Designing a minibinder against an Actinomycetes ABC transporter ATP-binding protein

Target sequence: MSAPRLAVDEVTLAFSGLLALDKVAFTVEPGSIHAVIGPNGAGKSSLLNVLCGIYPVTGGRILVDEQEVTRLRPDRVAALGVGRTFQNIVVSPRESVLDNLMVGRHGLTRAGLVSTALWLGRREQRRHEARVREIAEFVGLSDKLDSTAGRLPFGDLKRLEFARALCLEPRLLILDEPVAGLNATESWELGQLVLAARASLDLTVVFVEHDMGVVMSIADRITVLDFGRVVAEGTPAEVRSDPTVVSAYLGAPDEPDPDESDPDEPDPDDSLTAETEPRAERTSP

Starting binder sequence: DEEFIELLKLHSEFIELLSRMLSKILAKGKLSKRDFYRAKKIIEIINQLTQAMIVIIEHMERQQ

The two are predicted to dock like this:
Amino acid sequence: MSAPRLAVDEVTLAFSGLLALDKVAFTVEPGSIHAVIGPNGAGKSSLLNVLCGIYPVTGGRILVDEQEVTRLRPDRVAALGVGRTFQNIVVSPRESVLDNLMVGRHGLTRAGLVSTALWLGRREQRRHEARVREIAEFVGLSDKLDSTAGRLPFGDLKRLEFARALCLEPRLLILDEPVAGLNATESWELGQLVLAARASLDLTVVFVEHDMGVVMSIADRITVLDFGRVVAEGTPAEVRSDPTVVSAYLGAPDEPDPDESDPDEPDPDDSLTAETEPRAERTSP
Amino acid sequence: DEEFIELLKLHSEFIELLSRMLSKILAKGKLSKRDFYRAKKIIEIINQLTQAMIVIIEHMERQQ
């Protein structure tokens, strides 16, 4: 199956008096790599959970190609070829790398199937194991398949998470901060794996990141979230040349600065011409 | 290799914009809590971009 189009059509998510997403709208073209960026608390994790069927939306629609997935449960979303990294699922640190990858072949993780009791016929197991070895080679983990996953260097653990998502044979791949905690070289290398996977496996990719080096290096388009809303979108070239888009990404501290509380009180001696200068440029030039 | 040079140019242009934004904040002379937050975020992004550029250059050198 070919790389799908993703349409997010005015998606709203509200719970317990919190509006986590407020009419979020964007599209992702088939085979493109789409970044979602924004300050902490902007709704990035909520968006990924909605796309995967983990959180039910309060309003709006989500389409994969022409199929509405808006209210499907996670196992049904995954059955349509939507795969994600399993950062909310503890890697089984006492099991081998191979065993952790095989979970992706025998069905879903916590979204669909119990991971510990899968039964396989010998022919089917050999077929899945052969594919897992191909994916392990692709991400550079072939020599570590028999290693205990909990003993992997952190960079290899991030590659394992990526490889496990690929083992689902996805059409649409969702990555949650895939390079978080990596150094610049490791981040570059994983970014290149994402590009290579998109090209060789014909994937549509959506990812959330804080590392602008990776975003600017691999994304085809960027959506900027703030306070659960889309505040900007464009190509990396458009984002990097627009100070208003950059200012939207920078956001604000979690708590208001008391020193910025502001009745504008003009200079009394200049009341006819008394305009206080604008406070420090909250938007840059 | 034209692809990597173009990527380096794009990073450099972004750093230029960020540097101008930072200079404008610093020209205020007295920085609010919000100004400190924004300045730190700008510097963090510049650091990310420069580290990525080093890696790209090293990659290009290996291909010679």

Nothing here is measured: the structures are computed, and every effect on binding is a judgement drawn from how a structure prediction model rates the interface.

Trial 1 makes the replacement Y37F in the starting design, and predicted affinity is essentially unchanged. Tyr37, in the binder's second helix, rests on target Ala252 and Pro253. Phe37 keeps both contacts and adds target Gly251, which suggests that the ring does the packing and the hydroxyl matters little. The starting design remains the running best.

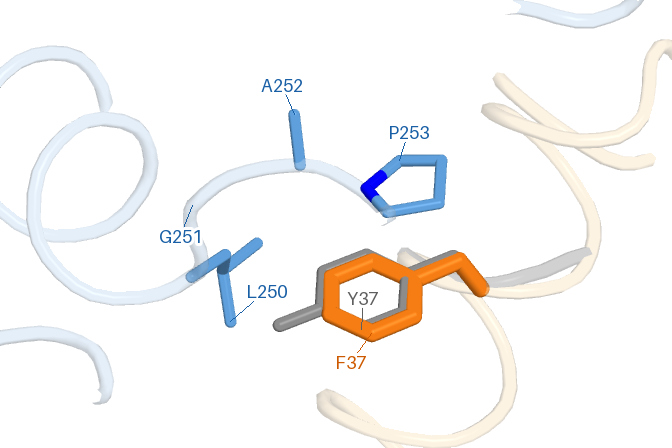
Y37F beside target Leu250, Gly251, Ala252 and Pro253, with the old binder laid onto the new pose, the old side chain gray, the new one orange and the target's residues blue. In every panel, a dashed line is a polar contact in that particular model; the description keeps to bonds found in a majority of the models.

Trial 2 combines Q51M and A52H in the second helix and is predicted to strengthen binding. Gln51 only grazes target Ala184, whereas Met51 packs against it. Ala52 hardly reaches target Gly213, but His52 fills the space among target Ser187, Trp188, Asp211, Gly213 and Val214 and hydrogen-bonds to Asp211. A polar ring suits a site that mixes hydrophobic surface with a carboxylate, though the two replacements share the credit. Elsewhere, binder Arg34 gains a salt bridge to target Glu260, and binder His11 loses its contacts with target Met216 and Ser217. This variant becomes the running best.

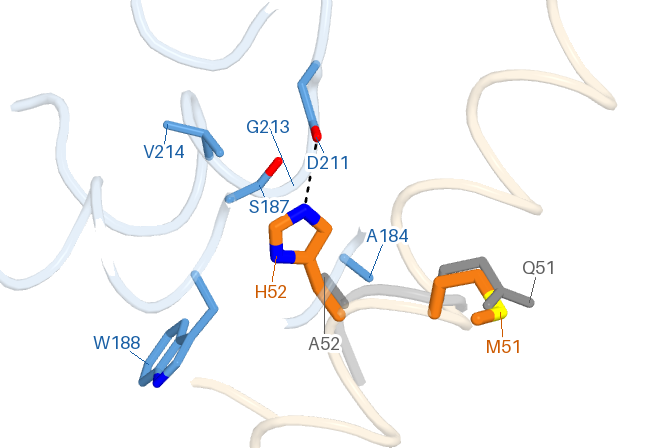
Q51M and A52H with target Ala184, Ser187, Trp188, Asp211, Gly213 and Val214.

In trial 3, R38Q and H52Y together are expected to reduce affinity. Binder Arg38 lies on target Leu250 and hydrogen-bonds to the Gly251 backbone, while the shorter Gln38 only brushes target Ser247 and Gly251. Tyr52 keeps most of the histidine's packing and reaches target Ser217, but loses Asp211 and its hydrogen bond. The salt bridge from binder Arg34 also goes. Either replacement could be responsible, and neither is kept.

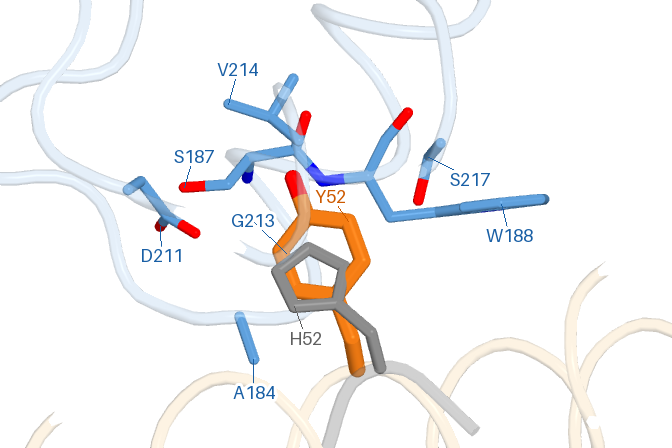
H52Y with target Ala184, Ser187, Trp188, Asp211, Gly213, Val214 and Ser217.

Trial 4 pairs K28G with Q48M, and predicted affinity is far lower. The variant cannot be placed on the target with confidence, so only the old contacts offer clues. Binder Gln48 sits against target Asp211 and hydrogen-bonds to the backbone of His210 and Met212, bonds that methionine cannot reproduce. Binder Lys28 has little contact with the target, but glycine there may loosen the first helix. The running best stands.

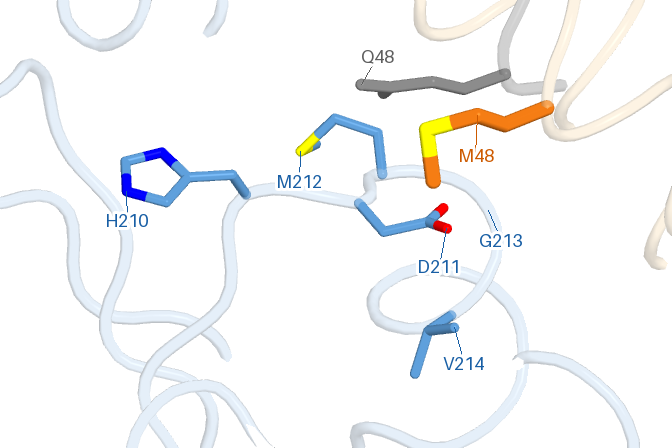
Q48M with target His210, Asp211, Met212, Gly213 and Val214, the variant laid onto the earlier design's pose.

Trial 5 makes L7F alone, which is predicted to weaken binding. In the running best, Leu7 of the first helix lies against target Trp188 and Ser217. Phe7 makes only a glancing contact with Ser217, and binder Gln48 loses its hydrogen bond to target His210. The rigid ring probably fits this spot poorly, and it is dropped.

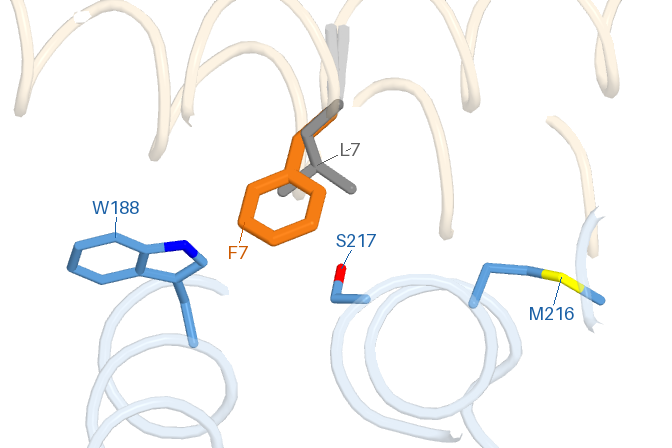
L7F with target Trp188, Met216 and Ser217.

Trial 6 introduces L17E and R38L, a pair predicted to be severely damaging. Binder Leu17 covers target Arg240, Ser241 and Pro243, of which Glu17 retains only Pro243, with no salt bridge to the arginine. Leu38 still meets target Leu250 but cannot hydrogen-bond to Gly251. Binder Phe4, Met21 and Arg34 lose contacts too. A charge on a packing surface and a missing hydrogen bond are both plausible causes, and the pair is discarded.

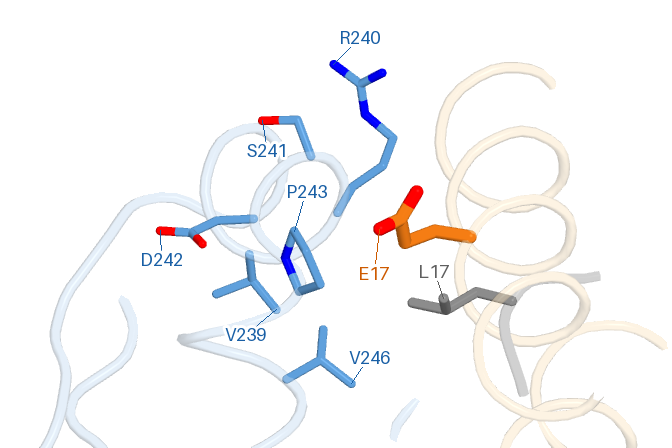
L17E with target Val239, Arg240, Ser241, Asp242, Pro243 and Val246.

Trial 7 makes S32K in the loop between the binder's helices, and it is predicted to be tolerated. Ser32 has no consistent target contact in this design. Lys32 reaches target Asp257 and Asp259, while binder Arg34 loses its salt bridge to target Glu260. Lysine complements this acidic stretch, but one contact may simply be traded for another. The running best is unchanged.

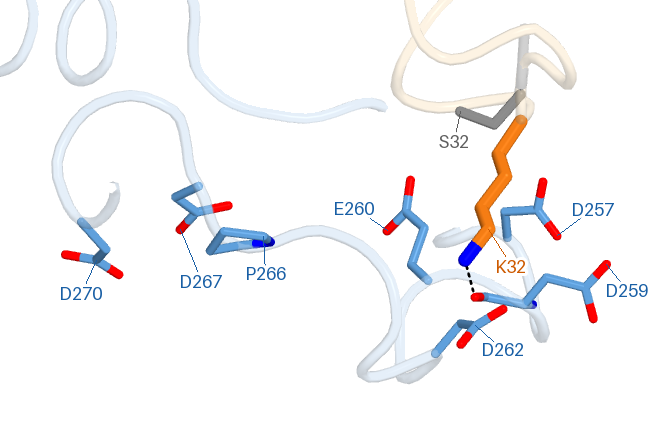
S32K with target Asp257, Asp259, Glu260, Asp262, Pro266, Asp267 and Asp270.

In trial 8, S32R with I56Y is predicted to diminish binding sharply, and no reliable pose emerges. Binder Ile56 normally packs against target Trp188, where a larger tyrosine may not fit. Since lysine is tolerated at binder position 32, suspicion leans toward Tyr56, although arginine is not cleared. Neither replacement is carried forward.

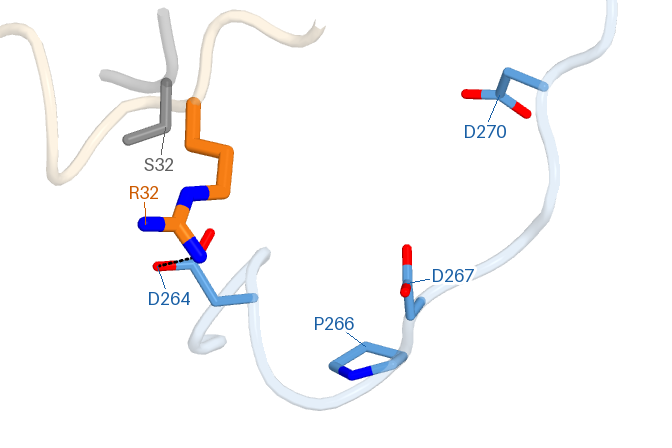
S32R with target Asp264, Pro266, Asp267 and Asp270.

Trial 9 combines L7V and L31F, leaving predicted affinity about the same. Val7 keeps target Ser217 and gives up Trp188, while binder His11 regains its packing on target Met216 and its hydrogen bond to Ser217. In the binder's loop, neither Leu31 nor Phe31 engages the target steadily. Contact between position 7 and the tryptophan appears dispensable, so its loss alone probably does not explain trial 5. The running best stays.

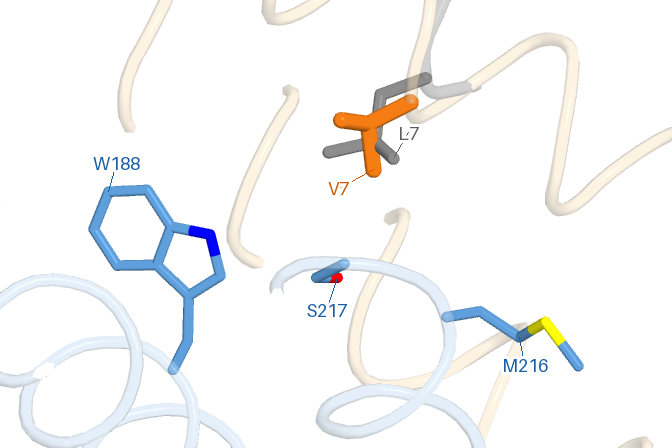
L7V with target Trp188, Met216 and Ser217.

Trial 10 makes L10E in the first helix, and this is predicted to boost binding. Leu10 lies against target Arg240. Glu10 preserves that packing and adds a salt bridge, so it can match both the arginine's hydrocarbon stem and its charged tip. That likely explains the gain, which comes even though binder Arg34 loses its salt bridge to target Glu260. The variant becomes the running best, carrying Q51M, A52H and L10E.

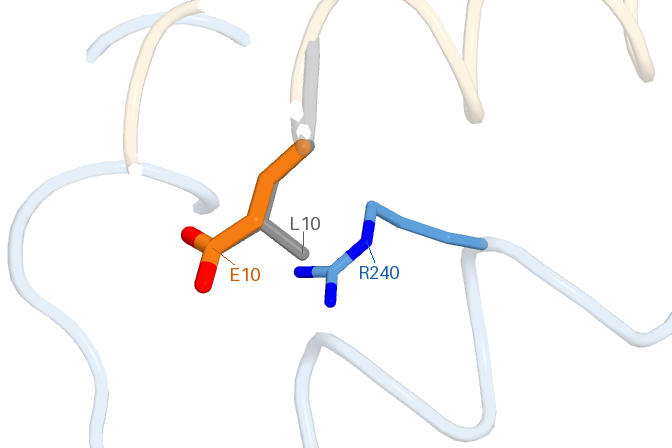
L10E with target Arg240.

Trial 11 pairs L18H with L49A and is expected to reduce affinity greatly. No trustworthy pose is found. Binder Leu18 only skims target Val246, and binder Leu49 only skims target Met212 and Gly213, so these contacts do not explain the drop. The leucines may instead help hold the binder's two helices together. Both are retained.

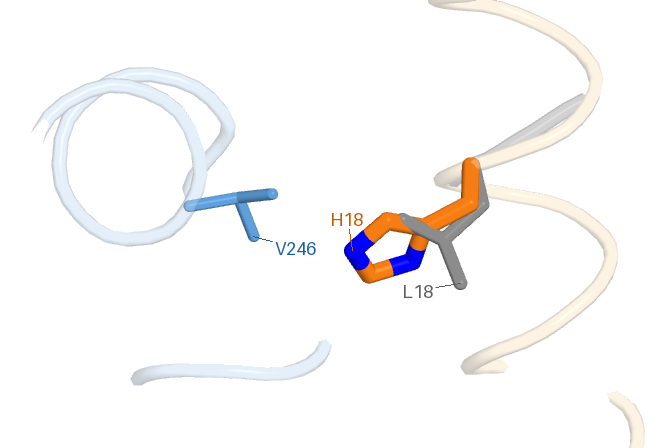
L18H with target Val246, the variant laid onto the earlier design's pose.

With L7I and F14L in trial 12, predicted affinity is lower. Binder Phe14 spans target Met212, Met216, Arg240 and Val246, while the smaller Leu14 reaches only Met216 and Arg240. Ile7 has less contact with target Ser217 than leucine does, and binder Leu17 loses target Ser241. An underfilled hydrophobic patch at position 14 is the likelier cause, though it is not isolated. The running best is unchanged.

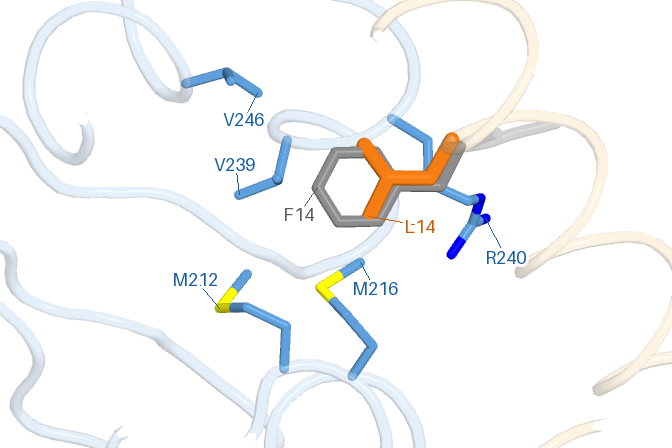
F14L with target Met212, Met216, Val239, Arg240 and Val246.

Trial 13 makes L17E and V55Q, which are predicted to weaken binding substantially. Glu17 makes only marginal contact with target Arg240 and Pro243, where leucine packs well. Gln55 keeps the valine's contacts with target Ala184, Thr185 and Trp188 and adds a hydrogen bond to Thr185. Both variants containing Glu17 suffer large predicted losses, which points to that replacement, although a polar residue at binder position 55 may also cost something. Neither is kept.

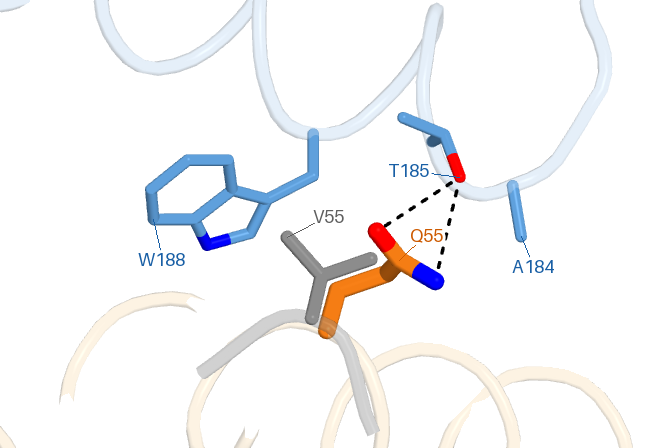
V55Q with target Ala184, Thr185 and Trp188.

In trial 14, E10Y with S32K is predicted to be damaging. Tyr10 still packs against target Arg240 but cannot form the salt bridge. Binder Ser32, which hydrogen-bonds to target Glu260 in the current running best, gives way to a lysine that touches Asp259 instead. Given the neutral result for S32K earlier and the gain from L10E, the lost salt bridge is the more probable cause. The variant is set aside.

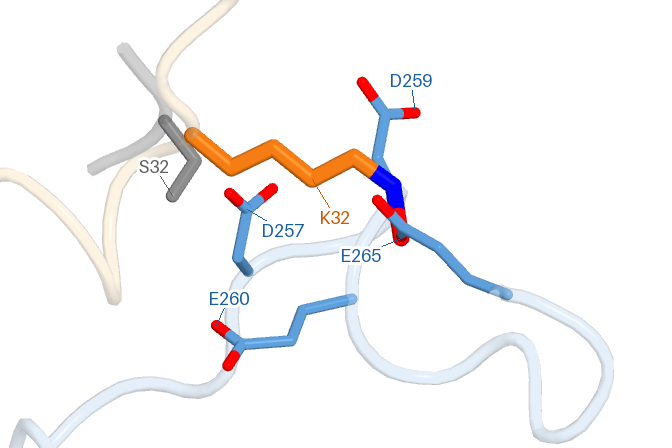
S32K with target Asp257, Asp259, Glu260 and Glu265.

Trial 15 changes the binder's loop with L31I and S32L, and the pair is predicted to be neutral. Ile31, like leucine, has no lasting target contact. Leu32 touches target Glu260 without the serine's hydrogen bond, and binder Arg34 recovers its salt bridge to that glutamate. Contacts with this acidic stretch seem readily exchanged, and the running best stays as it is.

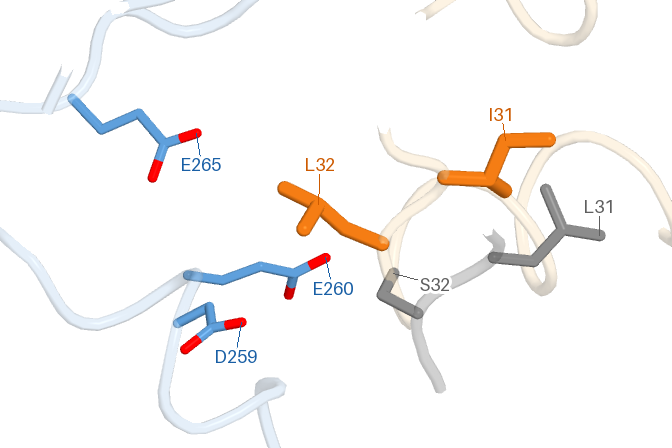
L31I and S32L with target Asp259, Glu260 and Glu265.

Trial 16 combines L7Q and H11F in the first helix and is expected to enhance affinity. Gln7 packs against target Ser217, as leucine does. His11 only grazes target Gly213, Met216 and Ser217, whereas Phe11 settles onto Gly213 and Met216. A nonpolar ring suits the methionine and the flat surface that glycine exposes, so Phe11 plausibly drives the gain, but neither replacement is tested alone. This variant becomes the running best.

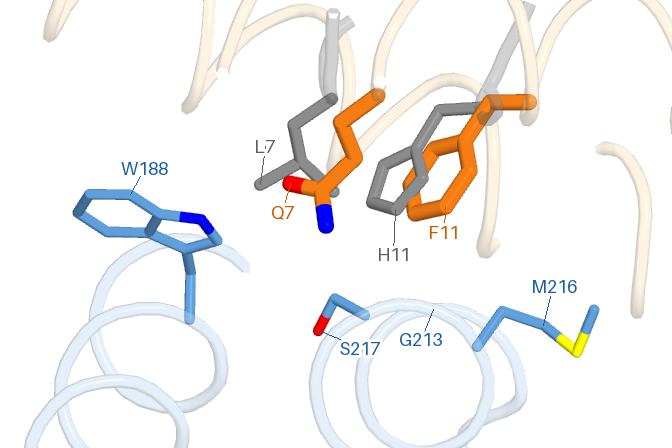
L7Q and H11F with target Trp188, Gly213, Met216 and Ser217.

Trial 17 makes L18F and V55N, and predicted affinity is much lower, with no dependable pose. Binder Val55 packs against target Ala184, Thr185 and Trp188, and asparagine is both more polar and poorly suited to a helix. Phenylalanine at binder position 18, where leucine scarcely reaches target Val246, may crowd the binder's own core. The causes cannot be separated, and neither replacement is kept.

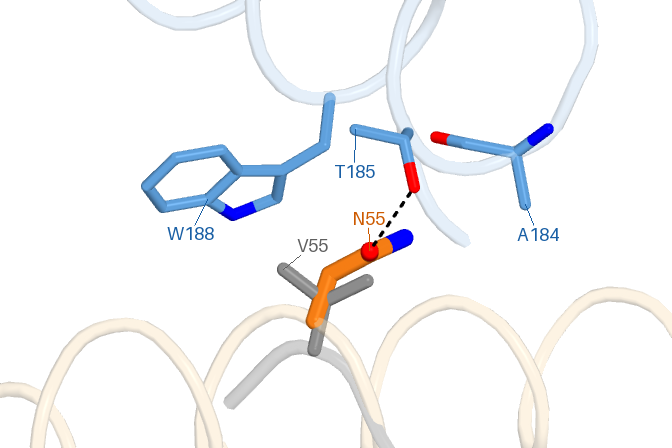
V55N with target Ala184, Thr185 and Trp188.

The best design overall comes from trial 16 and carries L7Q, L10E, H11F, Q51M and A52H. Its predicted affinity is far higher than that of the starting design, and its interface is modelled with confidence.

Final binder sequence: DEEFIEQLKEFSEFIELLSRMLSKILAKGKLSKRDFYRAKKIIEIINQLTMHMIVIIEHMERQQ

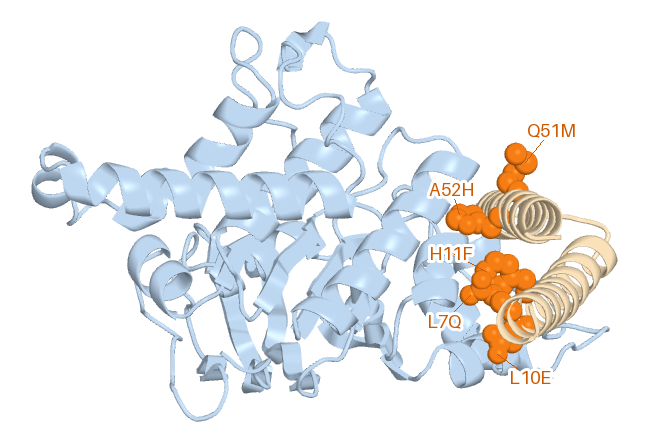
The whole final complex, with the target pale blue, the binder pale orange and the side chains that differ from the start as orange spheres.

Against this target, the predictions favor broad hydrophobic packing with a few well-placed polar groups. On the binder's first helix, they favor phenylalanines at 11 and 14 over the patch formed by target Met212, Gly213, Met216 and Val246, with Leu17 and Met21 against target Pro243. Glutamate at binder position 10, paired with target Arg240, is the one replacement predicted to be advantageous on its own.

On the second helix, the favored design has a ring at 37 against target Pro253, with Arg38, Ile42 and Ile45 along target Tyr249 and Leu250. Binder Gln48 and His52 supply hydrogen bonds at target His210, Asp211 and Met212, while binder Met51, Val55, Ile56 and His59 cover the surface from target Ala184 to Trp188.

The predictions argue against phenylalanine at binder position 7. From paired replacements, and so less certainly, they also disfavor a charge at 17, a smaller side chain at 14, polar residues at 55, tyrosine at 56, removing the hydrogen bonds at 38, 48 or 52, and disturbing Leu18 or Leu49. Binder loop positions 31 and 32 accept several side chains, but none of those tried brings a predicted gain.